# Substitutions in a minibinder against a cyanobacterial protein tyrosine phosphatase

The binder covered a largely helical surface of a protein tyrosine phosphatase from an unclassified cyanobacterium, along with a neighbouring strand and loop. This surface combined exposed hydrophobic side chains with charged ones. All structures and binding changes described here were computed, and none was observed experimentally.

Target sequence: MIKVLFVCTGNICRSPSAEGVFRHLVQESGLGDHIECASAGTDDYHEGHYPDNRAIAAAENRGYDITSITAQALKPEHFDEYDYLLAMAHNHFNILMRRTTDDNRHKIFLFMEFASDEDQIPGVPDPFYDKSRGFELALDMIEQGCRGLLEHIKVEELDMAASNA

Starting binder sequence: GTLSAEDKELARQWLNLALAADGYGEEEEEEVEAAAARMSDEEYVAMLREYAARMDRPRLRKSFEKLLRRLERELARQ

In silico complex, binder last:
Amino acid sequence: MIKVLFVCTGNICRSPSAEGVFRHLVQESGLGDHIECASAGTDDYHEGHYPDNRAIAAAENRGYDITSITAQALKPEHFDEYDYLLAMAHNHFNILMRRTTDDNRHKIFLFMEFASDEDQIPGVPDPFYDKSRGFELALDMIEQGCRGLLEHIKVEELDMAASNA
Amino acid sequence: GTLSAEDKELARQWLNLALAADGYGEEEEEEVEAAAARMSDEEYVAMLREYAARMDRPRLRKSFEKLLRRLERELARQ
């Protein structure tokens, strides 16, 4: 079983959206018996809360269900338990690297490095203070990153042929 | 030219990521940021080049280097 953890600050906007999108892609690809995912926050402020209603609405409009996800704080055990820890933005990457042991540093990635865009690798912007456009932009980026992440895992962890050459 | 505030913020994000990837702690990051605040924009970008070259994460290094090429073009504008 390959285990993937998406990490942002509050675990109510970006990381639960990534979890929902990625879970959908995994199920759509028939890989649910091989890949599982979750999400966590670097802060515990929202622990136990459902995602932001705006994130839920934007995801639902695209066919992703994130309504069963509840916020959890990032824990030391997560660094051993998960094979991939995906930082939604640069500051989350920094926090993960400071909290990890040396043996687990290789598991930490900036989420958008898996997107196929060849320009710059951005952080997923925090949509919390934006209008509805911010949530749509974040989801566009999240879809790109999740597609690239799934392809990476299929090739590197599951020994599947690379999609399209 | 000079770097815009937006470009400086983006550069700071990449610098801190590069430091974290190289194993620097929070205190070392603060010291590097403090030193950087006293640099000219040209000196700052030269320092960023040094940290980008040390990154052992090829995809992130390529992205950081692409940003640096853009910043260098901005500094060269009259």

The binder had 78 residues, and every residue below numbered 90 or higher belongs to the target. Each design was built from and compared with the parent sequence, meaning the best design up to that point.

## 1. Q13->L/E26->G/R59->Y

Q13 in helix 1 lay against H90, E26 in helix 2 grazed R98, and R59 in helix 4 rested on F114. The variant was predicted to associate far less readily than the parent sequence. No reliable binding arrangement emerged, so the loss could not be traced to one substitution.

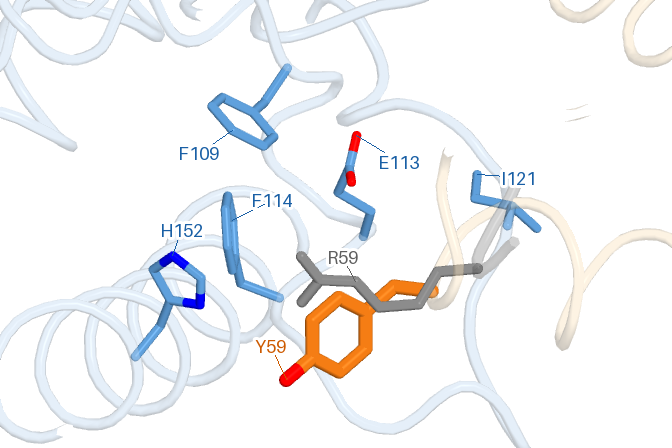
R59->Y near target F109, E113 and F114, with the old side chain gray, the new one orange and target residues blue. Each close-up shows one of several predicted models, with close polar atoms joined by dashes; the description keeps to bonds found in a majority of the models.

## 2. L17->F/G23->K/L75->I

L17 in helix 1 contacted H90 and F93, loop residue G23 brushed R105, and L75 in helix 4 made no consistent target contact. The model expected binding to fall sharply and could not place the binder with confidence. A rigid aromatic ring may have crowded position 17, although it was not tested alone.

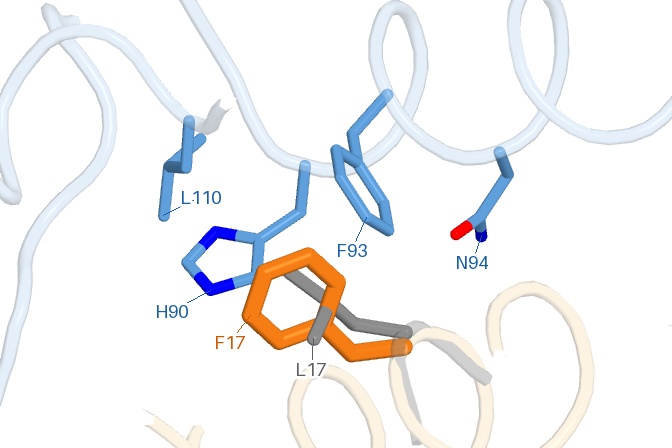
L17->F beside target H90, F93, N94 and L110.

## 3. A21->E/L60->F/L67->N

A21 in helix 1 touched F93 and hydrogen-bonded to R105 through its backbone. In helix 4, L60 sat against F93, L110 and E113, and L67 against Q120. These substitutions yielded a binder predicted to grip much less firmly, with an uncertain docking position. Added charge or bulk beside the hydrophobic F93 was a possible cause.

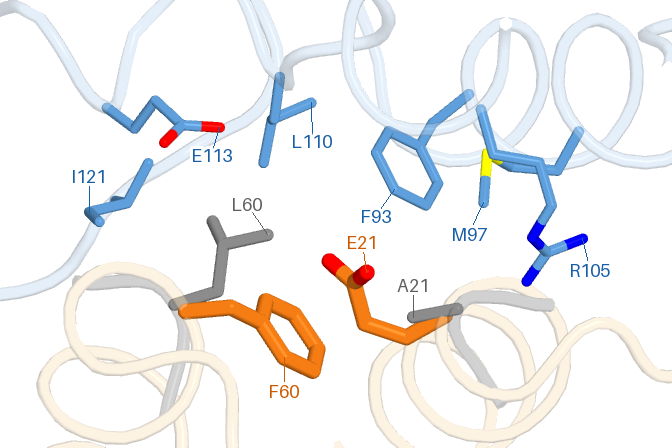
L60->F and A21->E, superimposed on the parent's pose, near target F93, R105 and L110.

## 4. A21->Q

Only A21, the small residue next to F93 and R105, was replaced. Afterward, the binder likely bound more loosely, according to the model. Q21 kept both contacts and the L17 backbone gained a hydrogen bond to N94, but the A20–R105 and K66–E118 hydrogen bonds disappeared. The longer side chain may have shifted helix 1.

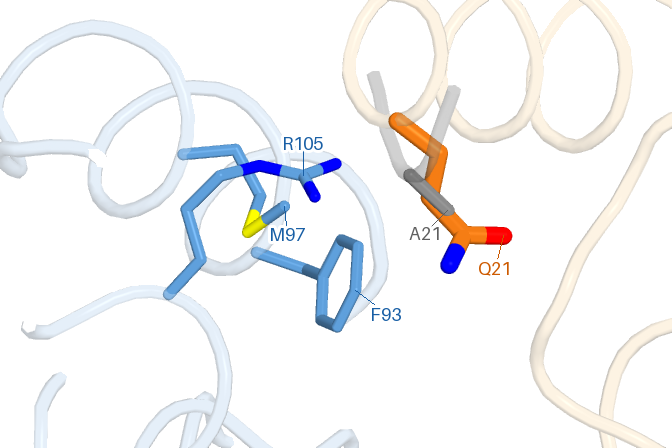
A21->Q with target F93, M97 and R105.

## 5. N16->Y/A20->N/A21->F

In helix 1, N16 skimmed N94, A20 nestled against F93, N94 and M97, and both A20 and A21 made backbone hydrogen bonds to R105. Predicted association was far weaker than for the parent sequence. N20 gained a hydrogen bond to N94 but left F93, while Y16 remained peripheral. Both F21 and binder R57 lost their hydrogen bonds with R105, although R57 gained a salt bridge to E113. Larger residues at 20 and 21 plausibly prevented a close approach.

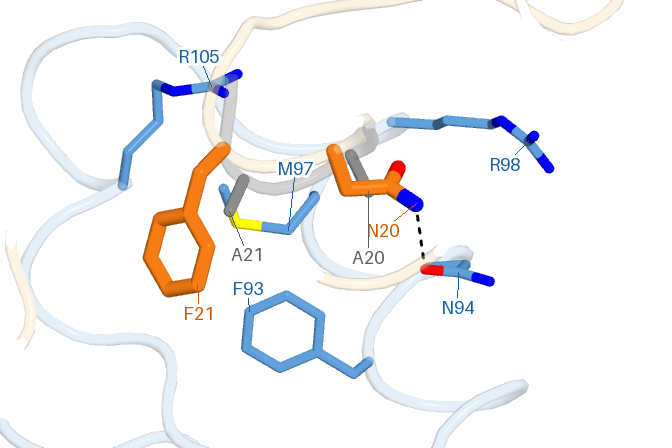
A20->N and A21->F facing target F93, N94, M97 and R105.

## 6. E29->Q

E29 in helix 2 formed a salt bridge with R98. For E29->Q, the model expected binding to hold, and the parent sequence was retained. Neutral Q29 hardly reached R98, and the K66–E118 hydrogen bond was again absent. Neither interaction appeared essential.

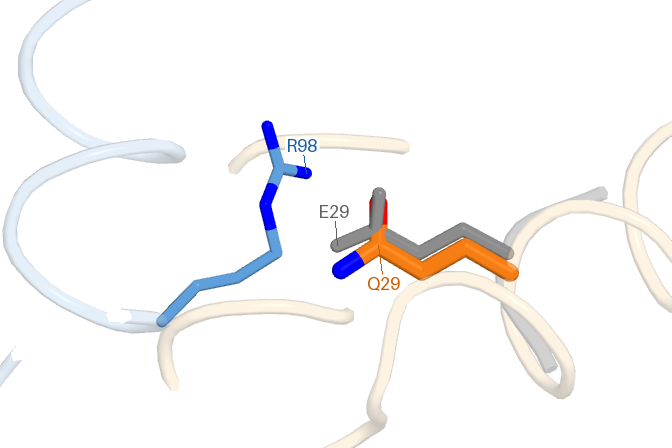
E29->Q opposite target R98.

## 7. G23->N

G23, in the loop after helix 1, made only marginal contact with R105. G23->N yielded a binder predicted to grip about as firmly as the parent sequence, which was kept. N23 lay against R105 and hydrogen-bonded to it, but the bond may merely have replaced one to water.

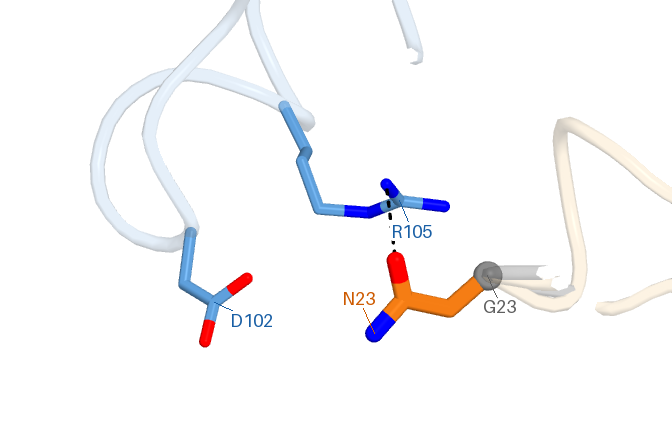
G23->N near target D102 and R105.

## 8. N16->H/L17->W/R59->H

N16 lay at the edge of N94, L17 against H90 and F93, and R59 on F114. After these substitutions, modelled binding was far looser, and no dependable complex formed. As in design 2, an aromatic residue at 17 may have been too bulky, but the other changes could also have been responsible.

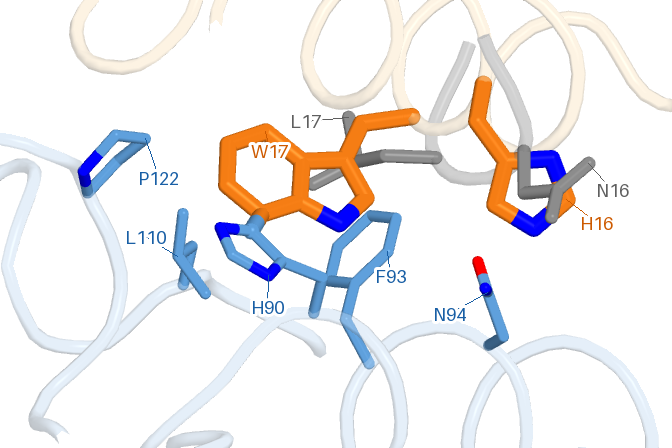
L17->W and N16->H around target H90, F93, N94 and L110.

## 9. Q13->K/W14->F/R59->N

Q13 contacted H90, its helix 1 neighbour W14 contacted I121, and R59 contacted F114. The variant was predicted to associate much less readily, and its placement was unresolved. Every design replacing R59 had now behaved this way, suggesting a role for its long, positive side chain near F114 and the acidic E113, though none changed it alone.

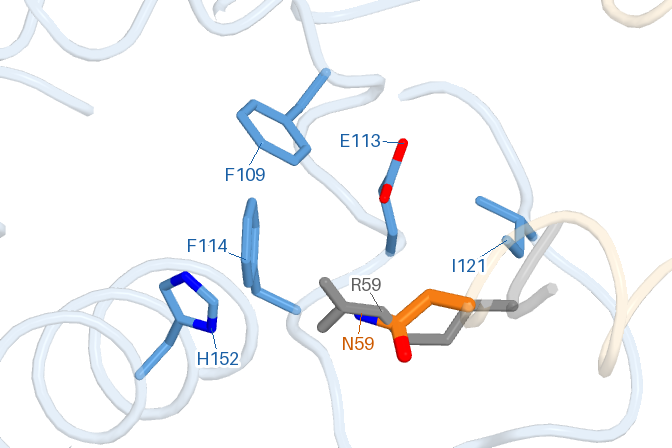
R59->N near target F109, E113 and F114.

## 10. A20->V/A21->R/E26->Y

A20 and A21 faced F93 and held R105 through their backbones, while E26 lightly touched R98. The model expected binding to drop steeply and found no convincing arrangement. This was consistent with limited room at the two alanines, and R21 may also have been repelled by R105.

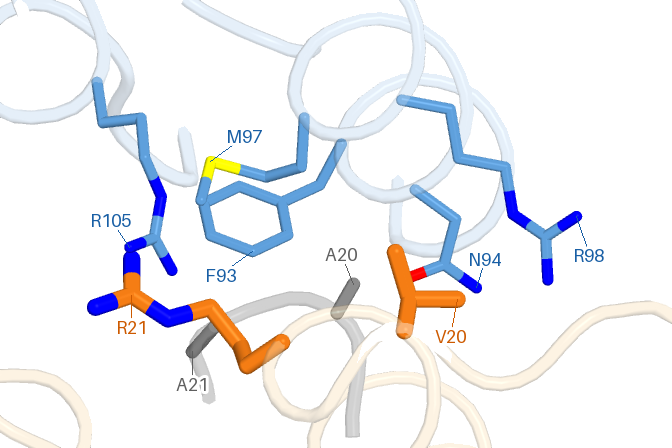
A20->V and A21->R beside target F93, M97 and R105.

## 11. L10->V/Q13->E/L17->M

In helix 1, L10 grazed Q120, Q13 met H90, and L17 met H90 and F93. The substitutions yielded a binder predicted to grip less firmly. V10 had no steady target contact, E13 stayed on H90, and M17 additionally reached L110. The K66–E118 bond was lost, as in the tolerated design 6, so the contacts did not clearly explain the decline.

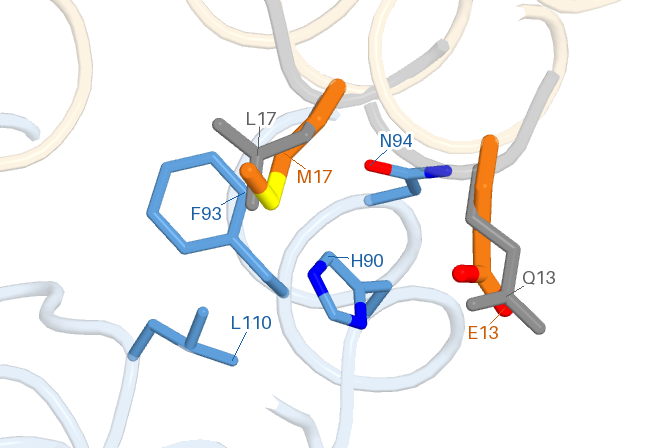
L17->M and Q13->E with target H90, F93 and L110.

## 12. E26->M

E26 sat at the interface rim, just within reach of R98. After E26->M, the binder was predicted to bind much as before, and the parent sequence stood. M26 lay along R98, while the K66–E118 bond was missing. The added nonpolar contact may have been too exposed to matter.

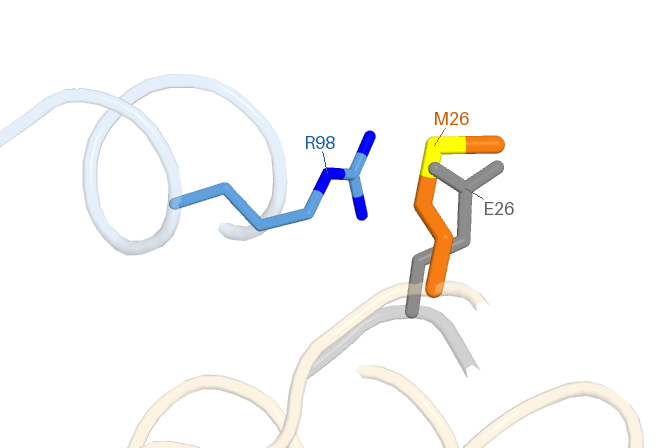
E26->M alongside target R98.

## 13. N16->L/G23->R/L67->F

N16 and G23 made glancing contacts with N94 and R105, respectively, and L67 rested on Q120. The variant was predicted to associate more readily and became the parent sequence, carrying all three substitutions forward.

L16 now packed against H90, and R23 lay along R105 despite their like charges. F67 only brushed Q120, the A20–R105 hydrogen bond was lost, and the charge of R57 came close to R105. Nonpolar cover of the H90 ring may have helped, but no substitution was isolated.

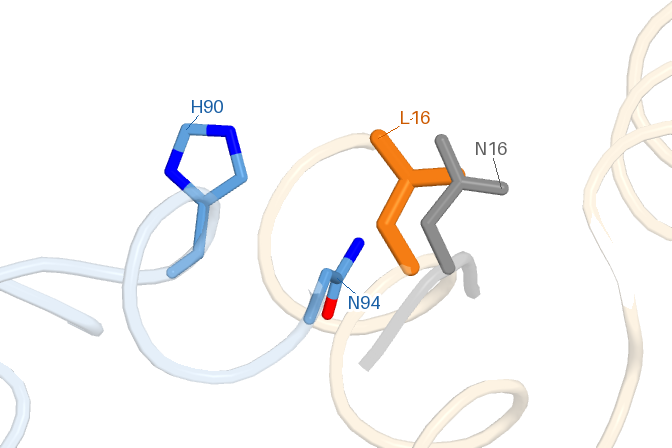
N16->L near target H90 and N94.

## 14. R57->I

R57, in the loop before helix 4, contacted F93 and M97 and hydrogen-bonded to the backbones of R105 and I108. For R57->I, the model expected binding to fall sharply. I57 retained only the F93 contact. R59 gained contacts with I108 and F109, and W14 moved from P122 to I121, while Q13 left P122 and L16 left H90. Isoleucine's side chain cannot donate hydrogen bonds, so the substitution probably removed an anchor that positioned the binder.

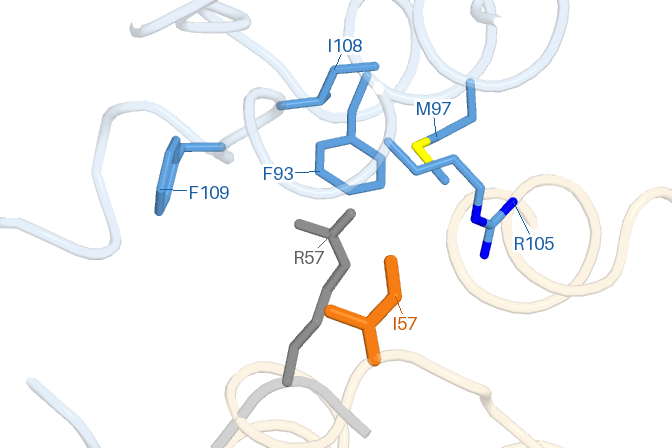
R57->I near target F93, M97, R105 and I108.

## 15. L17->I

In the current parent sequence, L17 was surrounded by H90, F93, L110 and P122. L17->I yielded a binder predicted to grip more firmly, and it became the new parent sequence. I17 kept the same partners, and F67 settled onto Q120. Isoleucine matches leucine in size but branches nearer the backbone, so a better fit was plausible, although the contacts did not establish it.

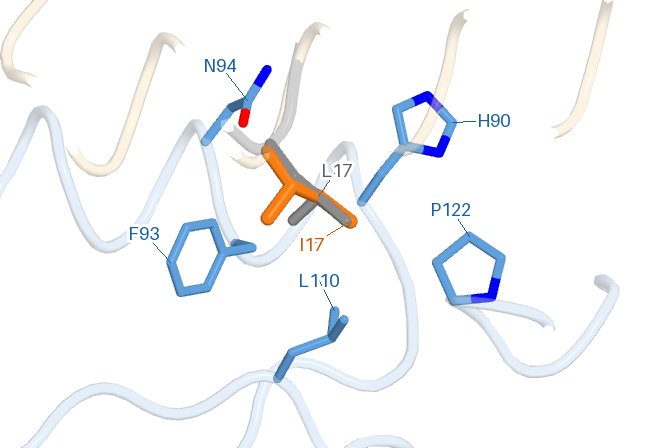
L17->I among target H90, F93, L110 and P122.

## 16. R23->A/R57->E/F67->W

R23 formed a salt bridge with D102 and lay along R105, R57 bonded to the R105 and I108 backbones, and F67 contacted Q120. After these substitutions, predicted binding was far looser. E57 lost its hydrogen bonds and sat near the like-charged E113, while A23 and W67 scarcely touched the target. W14 and K66 also lost their contacts with Q120. Given design 14, removal of R57 could have accounted for much of the effect.

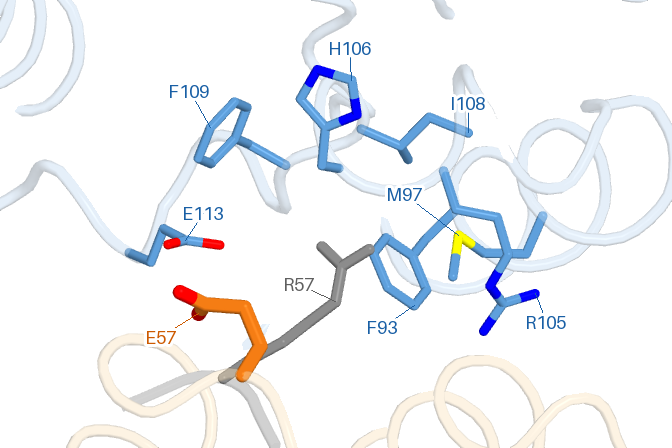
R57->E near target R105, I108 and E113.

## 17. L10->I

L10 made faint contact with I121 and P122. The variant was predicted to associate about as readily as the parent sequence and was not adopted. I10 touched these residues and Q120 only lightly, while R57 drew away from M97 and the charge of R105. Position 10 seemed too peripheral for the change in branching to matter.

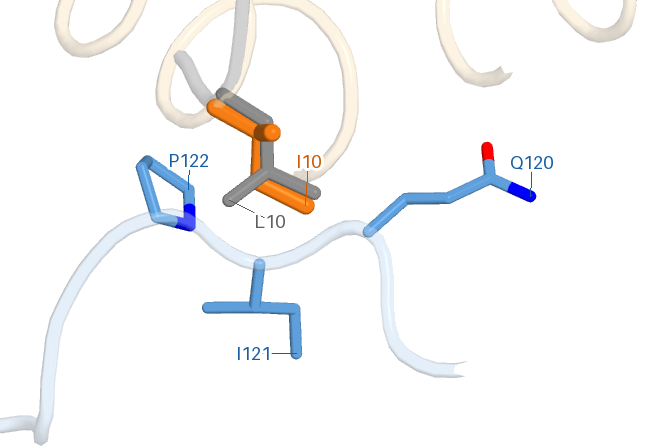
L10->I beside target Q120, I121 and P122.

## 18. E26->R/L60->G/K66->R

E26 lay against R98, L60 against F93, L110 and E113, and K66 in helix 4 against Q120. The model expected binding to fall. R66 gained a salt bridge and a hydrogen bond with D117, but R26 approached the like-charged R98. G60 gave up the leucine's packing for a backbone hydrogen bond to E113, and R59 traded its E113 salt bridge for a bond to that residue's backbone. Lost hydrophobic contact, glycine's weak helix preference and charge repulsion may together have outweighed the gains.

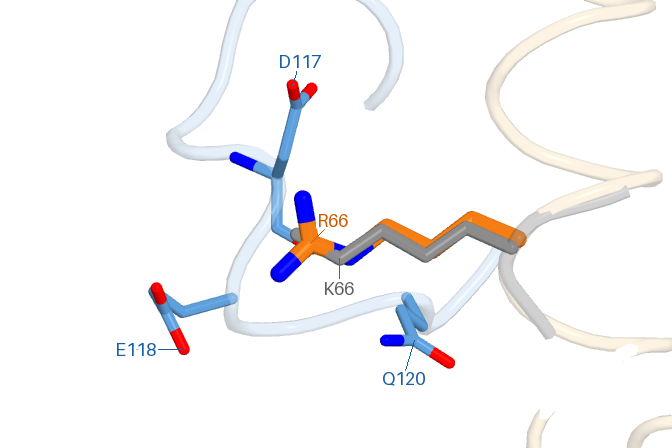
K66->R near target D117, E118 and Q120.

## Final design and target preferences

Design 15 was the best overall, combining N16->L/L17->I/G23->R/L67->F. It was predicted to bind far better than the starting binder, with a confidently modelled interface.

Final binder sequence: GTLSAEDKELARQWLLIALAADRYGEEEEEEVEAAAARMSDEEYVAMLREYAARMDRPRLRKSFEKFLRRLERELARQ

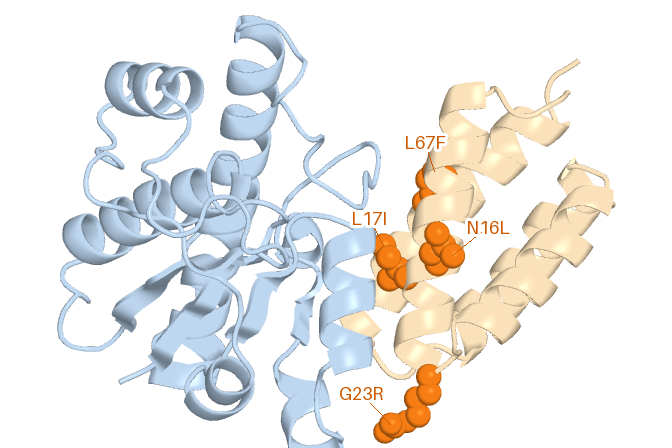
The final complex, with the target pale blue, the binder pale orange and side chains that differ from the start as orange spheres.

The predictions favored medium-sized aliphatic residues over the patch formed by target H90, F93, L110 and P122. Binder I17 had the most direct support, with L16 and L60 supported only by combined substitutions. Small residues appeared to suit positions 20 and 21, facing F93.

Around this patch, the predictions favored R57 as a hydrogen-bond donor to the R105 and I108 backbones. Less certainly, they supported R59 against E113 and F114, R23 near D102, and W14 and F67 at the Q120 loop. Rim positions 10, 26 and 29 tolerated the single substitutions tried, without predicted gain.

The changes to avoid were replacing R57 and enlarging A21, and probably also enlarging A20, placing an aromatic residue at 17, or replacing R59 or L60.